Researcher: A phenylalanine sits at the start of a helix in this target, an HPr family phosphocarrier protein from Bacillus mesophilus. How does a 90-residue minibinder meet it?

The target sequence is MKSGRINAKDMVTIVQTANNFKSSIVLHVENKIVDVKSFLGLTVSLLSKSSPYKLEVHGDDEEVAKKEMKEAFKEYGIEVEV

The starting binder is MSLFERFIEMILGGNPEEDIEQLRIAMRALLKEYRELKRKGVKTKSEREDLRLLRRFMKEFVKYYEKHREKYLEALEEEYEEMKEELEND

Predicted starting complex, target first:
Amino acid sequence: MKSGRINAKDMVTIVQTANNFKSSIVLHVENKIVDVKSFLGLTVSLLSKSSPYKLEVHGDDEEVAKKEMKEAFKEYGIEVEV
Amino acid sequence: MSLFERFIEMILGGNPEEDIEQLRIAMRALLKEYRELKRKGVKTKSEREDLRLLRRFMKEFVKYYEKHREKYLEALEEEYEEMKEELEND
């Protein structure tokens, strides 16, 4: 389990995990909607000081995607609400 | 502190070899995303904002390399040149 510090490799891993799903996957941060399938989007989300991070997932594989993404973020010390 | 400076602070841990690798990964990821978005074309306000921010980060990385050239020299030169090339074509 990571110490709660995230680096660029970890961020690429999260983005790659998100891109495994057909569903749209976004975070709601500070009244903004940010695409988790985008490295830039994830960067902006993680640099926000506002919490909680709310994950929104829509698509045919949304149930699997929700579960996998919640676990992926948690592995790097990031809690998201689905 | 700028958004870019906060990003650098987030991804670098203080070990020179590991830090170089994190910078390479970040630069490659931004380059890939910029190239994909530019190739597909931008149609929405959100996509235009993303393109602007991507360009901003690439400009900041170019400046960062040039400022710290003696520390991270040659290890990131390829990424630096590729980012410069894309910025010049826009």
């Amino acid at each position: 389990m990571k110490s709660g510090r995230i680096n660029a490799k970890d961020m690429v891993t999260i983005v790659q995990t998100a891109n495994n799903f057909k569903s749209s996957i976004v975070l709601h941060v500070e009244n903004k909607i940010v695409d988790v399938k985008s490295f830039l989007g994830l960067t902006v989300s993680l640099l926000s000081k506002s919490s909680p991070y709310k994950l929104e997932v829509h698509g045919d594989d949304e149930e699997v995607a929700k579960k996998e993404m919640k676990e992926a973020f948690k592995e790097y010390g990031i809690e998201v609400e689905v | 502190m700028s958004l870019f400076e906060r990003f650098i602070e987030m991804i670098l841990g203080g070990n020179p070899e590991e830090d170089i690798e994190q910078l390479r990964i970040a630069m490659r990821a931004l380059l890939k995303e910029y190239r994909e978005l530019k190739r597909k074309g931008v149609k929405t306000k959100s996509e235009r904002e993303d393109l602007r921010l991507l360009r901003r980060f690439m400009k900041e990385f170019v400046k960062y390399y040039e400022k710290h050239r003696e520390k991270y020299l040659e290890a990131l030169e390829e990424e630096y040149e590729e980012m410069k090339e894309e910025l010049e074509n826009d």

Modeller: All structures and binding outcomes here are predictions from a modelled interface, with nothing measured. That residue, Phe39, lies in a largely nonpolar patch with Met11, Leu40, Thr43 and Leu47. The binder's first helix covers part of it with Leu3, Phe7 and Met10. Its second lays Ala26, Ala29 and Leu30 against Phe39, between hydrogen bonds from Gln22 and Glu33. Its third meets target Leu40 and Thr43.

Researcher: The first candidate changes the binder by I11L and Q22N. How does it fare?

Modeller: Predicted binding is weaker, so the starting design stays. Leu11 touches target Asn7 and Ala8 as isoleucine did. The shorter Asn22 keeps the hydrogen bond to the target's Ala8 backbone but loses the one to Lys9, which may contribute.

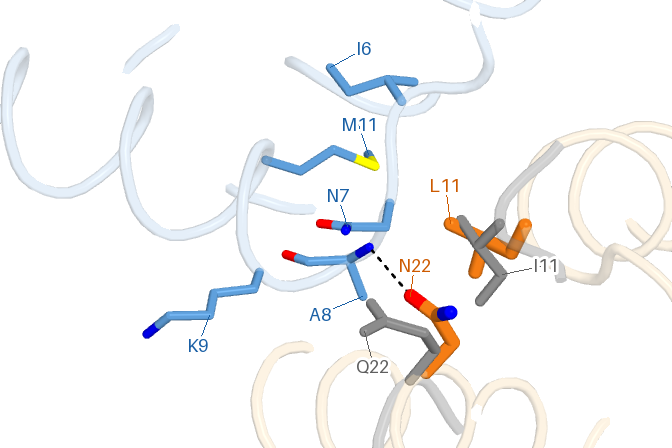
Q22N and I11L near target Asn7, Ala8 and Lys9, with old side chains gray, new ones orange and target residues blue. These views use one predicted model apiece and draw its polar contacts as dashes; only those that persist from model to model count as bonds in the text.

Researcher: What about L3F, F7L, I11T and L12Q?

Modeller: They are predicted to be very damaging, and the binder finds no reliable placement. Its Phe7 lay against target Met11, Phe39 and Thr43, and Leu3 against Leu47. Exchanging ring and branched chain may spoil both fits, though the other mutations could matter too.

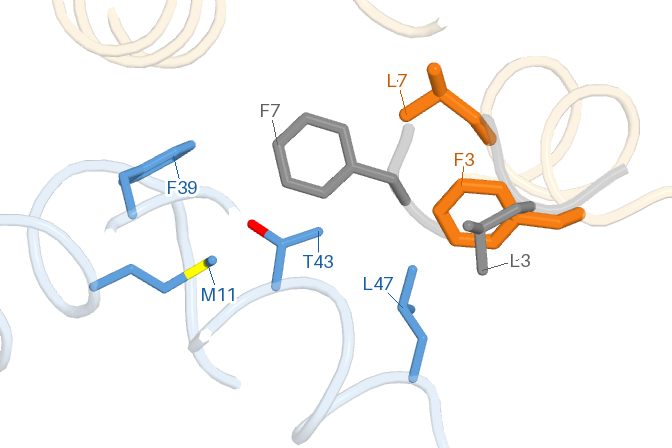
F7L and L3F overlaid on the earlier pose, near target Met11, Phe39, Thr43 and Leu47.

Researcher: And R6G, I11P, L12I and L30V?

Modeller: That candidate is far inferior by the score, with no dependable pose. Glycine removes the side chain that met target Leu47, and valine shortens the one against Phe39. Glycine and proline could also destabilize the binder's first helix.

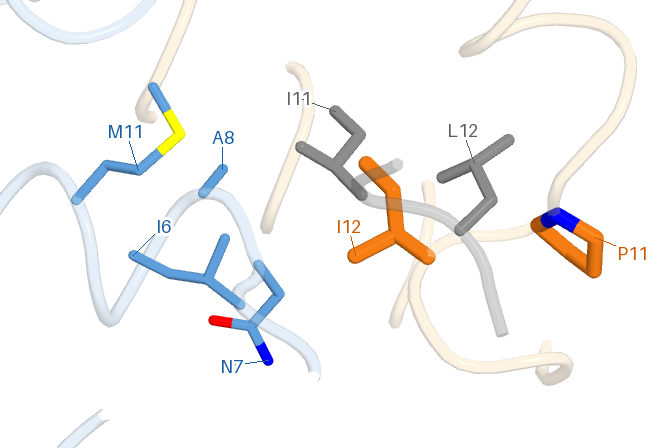
I11P and L12I overlaid on the earlier pose, near target Asn7 and Ala8.

Researcher: Suppose we take I11A with L54Y.

Modeller: Predicted binding is much weaker. Ala11 only grazes target Asn7 and Ala8, while Tyr54 keeps leucine's contact with Leu40. The binder's Phe7 leaves Phe39 and Thr43 for Ala8, and its Phe57 also loses Thr43, suggesting a shift away from the nonpolar patch.

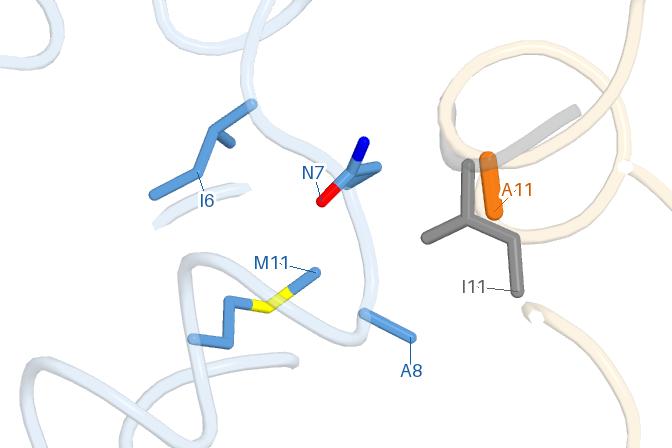
I11A beside target Ile6, Asn7, Ala8 and Met11.

Researcher: How do M10W, Q22L, E33W and L53M do?

Modeller: The set is predicted to be severely damaging, and the binding arrangement is uncertain. Leucine and tryptophan cannot reproduce the hydrogen bonds from binder Gln22 and Glu33 to the target's backbone. That is a plausible cause, but the mutations at 10 and 53 cannot be judged separately.

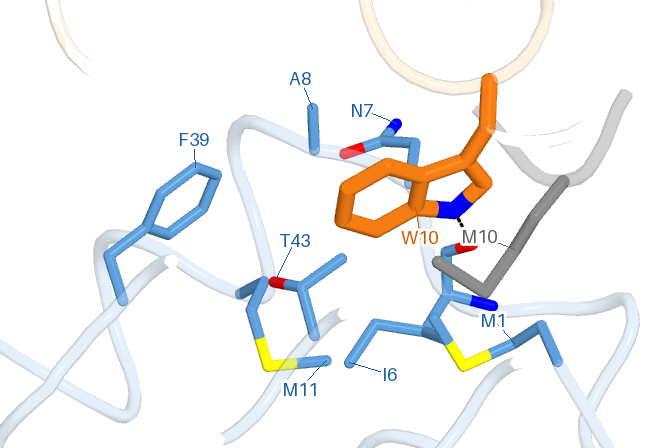
M10W near target Ile6, Met11, Phe39 and Thr43.

Researcher: Next come R6E, I25L, E33L and L54A.

Modeller: This is far inferior by the score, and no convincing complex emerges. Binder Glu33 bonded to target Ser38 and the backbone of Phe39 and Leu40. A carboxylate suits the free backbone NH groups at a helix start, and leucine offers them nothing. Alanine at 54 also leaves less to cover Leu40.

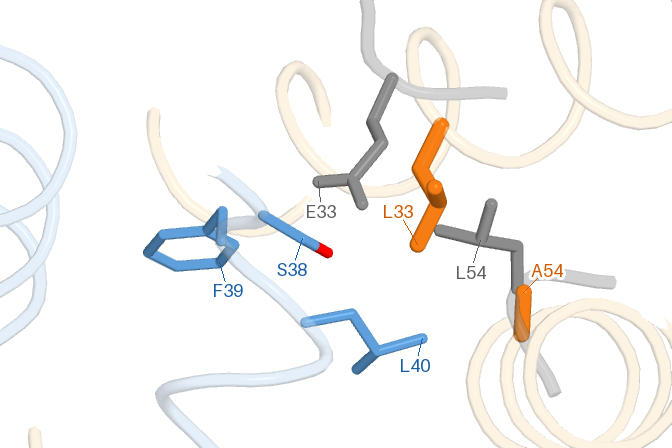
E33L and L54A beside target Ser38, Phe39 and Leu40.

Researcher: What happens with M10W and D50Q?

Modeller: Predicted binding is stronger, and this becomes the best design so far. Trp10 keeps methionine's contacts with target Ile6 and Leu47, trading Met11 for Thr43. In the third helix, Asp50 hardly reached target Leu40, whereas the longer, neutral Gln50 hydrogen-bonds to Ser38. Binder Leu30 also gains Leu40. Either mutation could be responsible, but tryptophan evidently can fit here.

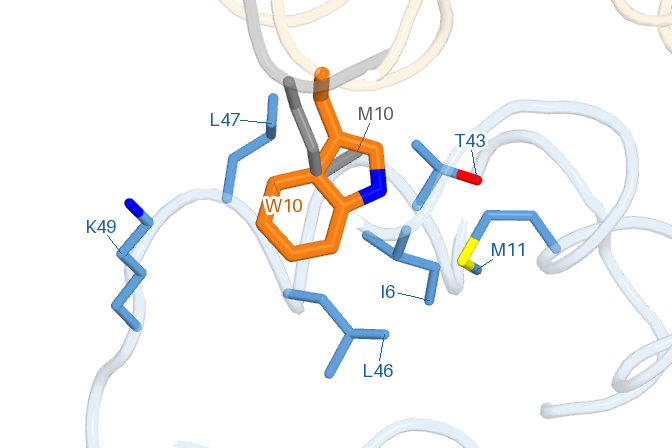
M10W among target Ile6, Met11, Thr43 and Leu47.

Researcher: On that design, what do F7S, L12M, I25M and L30A do?

Modeller: They are predicted to be highly damaging, leaving the pose unresolved. The binder's Phe7 and Leu30 both rested on target Phe39, and serine and alanine probably leave much of that ring uncovered.

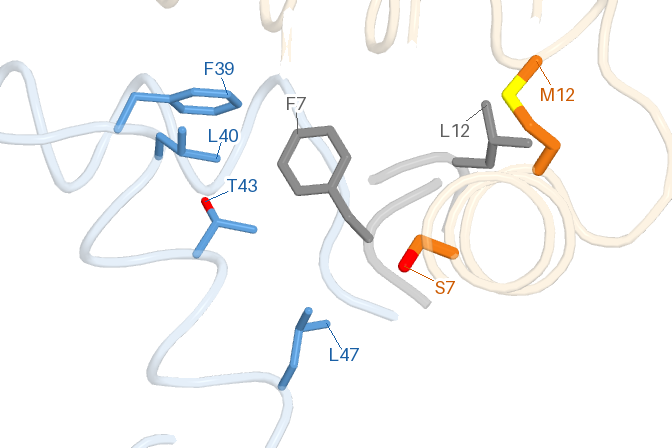
F7S and L12M overlaid on the earlier pose, near target Phe39, Leu40 and Thr43.

Researcher: Consider F7W, I25V, E33S and F57R.

Modeller: Predicted binding is far weaker, with no trustworthy placement. Tryptophan may crowd target Phe39 and Thr43, serine lacks the reach of binder Glu33, and arginine brings charge where a ring met target Leu40. Any of these could contribute.

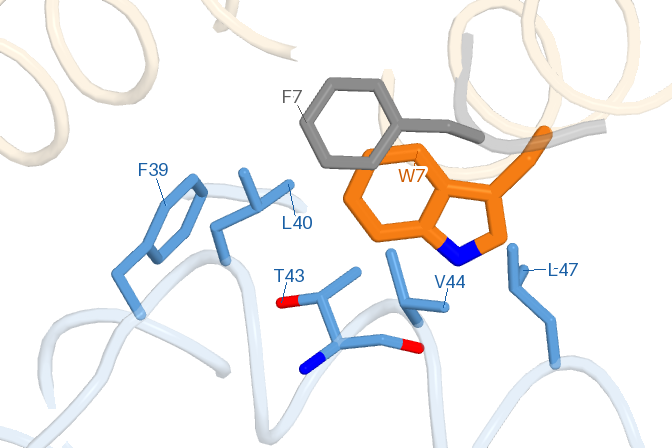
F7W overlaid on the earlier pose, near target Phe39, Thr43 and Leu47.

Researcher: What of E9L, Q22F, L30K and L54F?

Modeller: By the score they are greatly inferior, and the docking is uncertain. Phenylalanine cannot make glutamine's hydrogen bonds to the target's Ala8 and Lys9 backbone. Lysine at 30 would put a charge by target Phe39 and Leu40, likely a poor match.

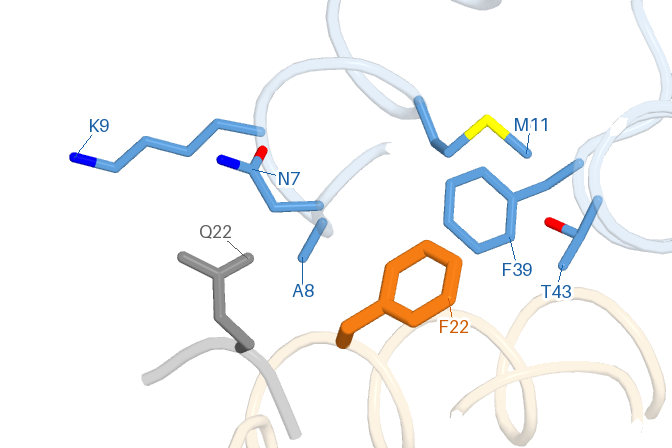
Q22F near target Asn7, Ala8 and Lys9.

Researcher: And L3E, G13K, L54N and E60K?

Modeller: This combination is predicted to be advantageous and is now the best design so far. Gly13, in a binder loop, only brushed target Arg5, while Lys13 hydrogen-bonds to the Ser3 backbone, as Trp10 now does too. Gln50 switches its hydrogen bond from target Ser38 to Asp35. Glu3 still touches target Val44, Asn54 nearly lets go of Leu40, and position 60 still has no steady contact. The new bonds may outweigh those that binder Arg6 and Glu33 lose to the Leu47 and Leu40 backbone, but no mutation is isolated.

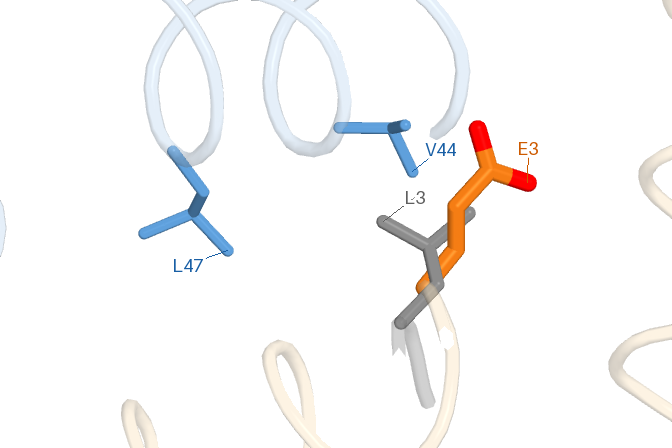
L3E beside target Val44 and Leu47.

Researcher: How about A29L and F57M?

Modeller: Predicted binding becomes much weaker, and no pose is well supported. Binder Ala29 sat against target Phe39, where leucine may not have room. Methionine also removes the ring that covered target Leu40 and Val44.

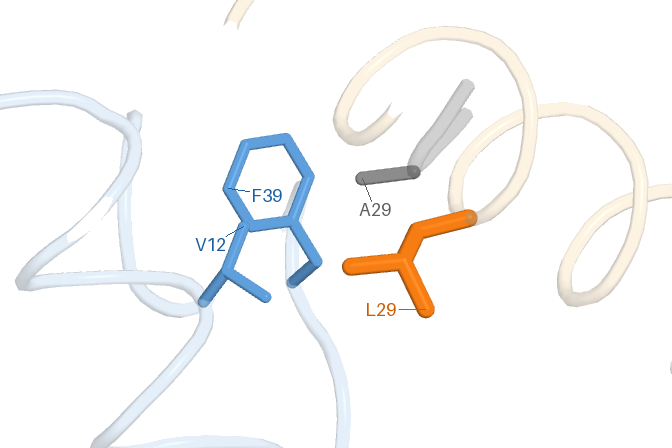
A29L near target Val12 and Phe39.

Researcher: What do E3Q and Q50M give?

Modeller: They are predicted to be tolerated, with about the same result, and are not carried forward. Gln3 keeps the contact with target Val44. Met50 gives up the hydrogen bond to Asp35 and lies against Leu40 and Gly41 instead. Binder Trp10 loses target Ser3, while Glu33 regains its bond to the Leu40 backbone, so gains and losses may balance.

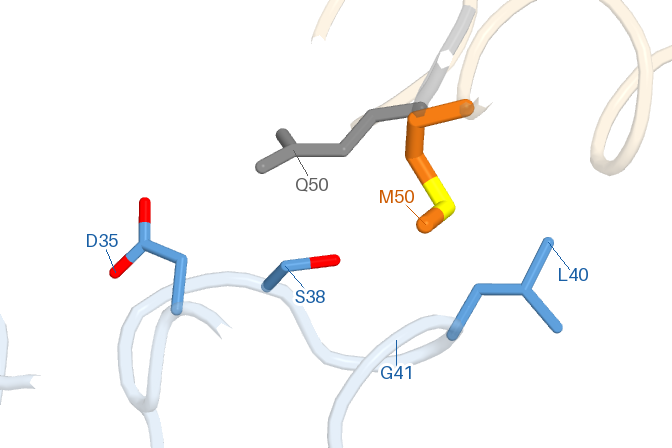
Q50M near target Asp35, Ser38, Leu40 and Gly41.

Researcher: Now take F7Y, A29Y, L30K and L53Y.

Modeller: The candidate is predicted to be very damaging and lacks a credible pose. All these positions faced target Phe39 or Leu40. Added bulk, hydroxyl groups and a charge probably suit that close nonpolar packing badly.

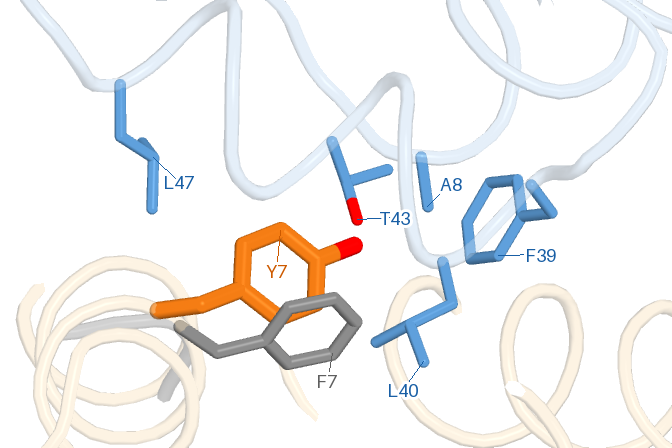
F7Y overlaid on the earlier pose, near target Phe39, Leu40, Thr43 and Leu47.

Researcher: W10M and K13G restore two starting residues. What follows?

Modeller: Predicted binding is far weaker. Met10 keeps target Ile6, Met11 and Leu47, but loses tryptophan's contacts with Ser3, Asn7, Ala8 and Thr43 and its backbone hydrogen bonds to Ser3 and Ile6. Gly13 also drops its bond to Ser3. At least one of the replaced residues matters greatly.

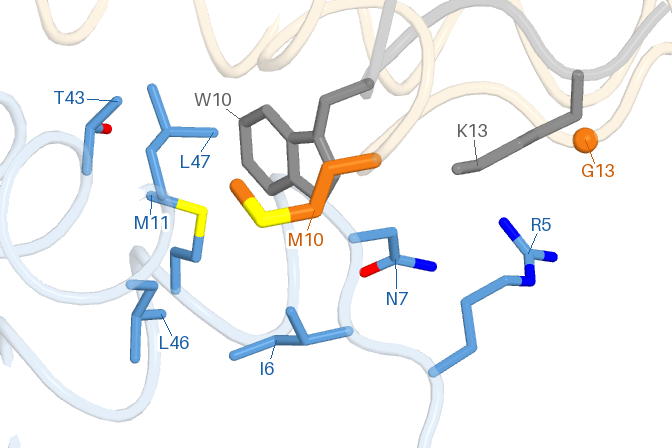
W10M and K13G near target Arg5, Ile6, Met11 and Leu47.

Researcher: And W10F, Q22N, K45P and L53M?

Modeller: These are far inferior by the score. Phe10 packs against target Ile6, Met11, Thr43, Leu46 and Leu47, but lacks tryptophan's ring NH and makes no hydrogen bonds. Asn22 keeps both backbone bonds this time, and Met53 still meets target Leu40, while binder Gln50 loses its bond to Asp35. Losing tryptophan is a likely cause, although Pro45, with no steady target contact, could distort the third helix.

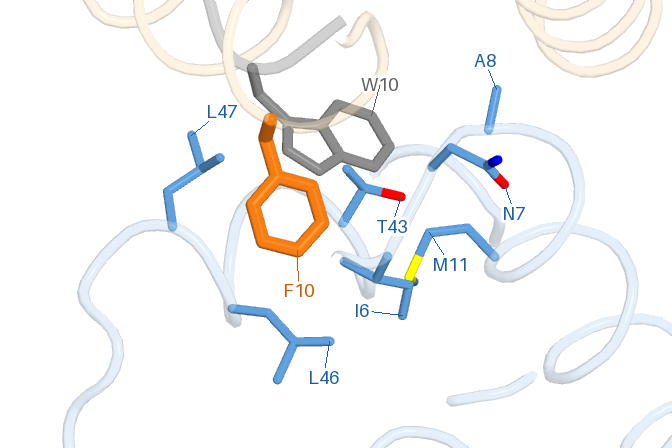
W10F among target Ile6, Met11, Thr43, Leu46 and Leu47.

Researcher: Which design is best overall?

Modeller: The one carrying L3E, M10W, G13K, D50Q, L54N and E60K. Its predicted binding is far stronger than the starting design's, and its interface is confidently modelled.

Its sequence is MSEFERFIEWILKGNPEEDIEQLRIAMRALLKEYRELKRKGVKTKSEREQLRLNRRFMKKFVKYYEKHREKYLEALEEEYEEMKEELEND

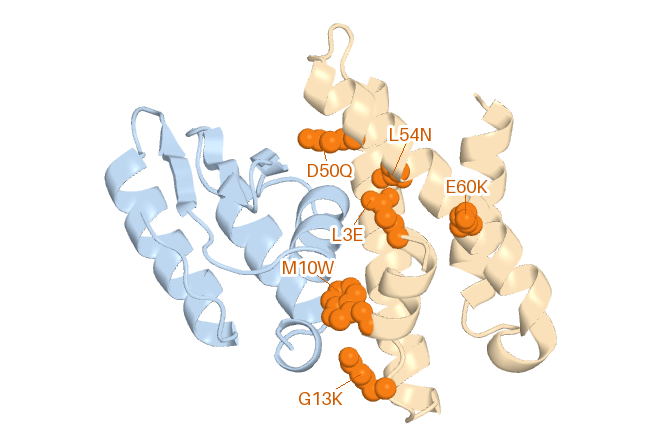
The final complex, with the target pale blue, the binder pale orange and side chains that differ from the start as orange spheres.

Researcher: What does this target want from a binder?

Modeller: The predictions favor close nonpolar cover of the target's Phe39, Leu40, Thr43 and Leu47. That comes from binder Phe7 and Phe57, leucines at 30 and 53, and small alanines at 26 and 29. They favor tryptophan at 10, which can both pack and hydrogen-bond near target Ile6, together with Lys13 reaching the Ser3 backbone.

At the edges, they favor binder Gln22 bonding to the target's Ala8 and Lys9 backbone, and Glu33 bonding to Ser38 and the Phe39 backbone. Positions 3 and 50 appear more permissive. Because mutations always come in groups, the cautions are inferences: avoid resizing side chains against target Phe39, placing charge on the nonpolar patch, making binder positions 22 or 33 nonpolar, or putting proline in the helices.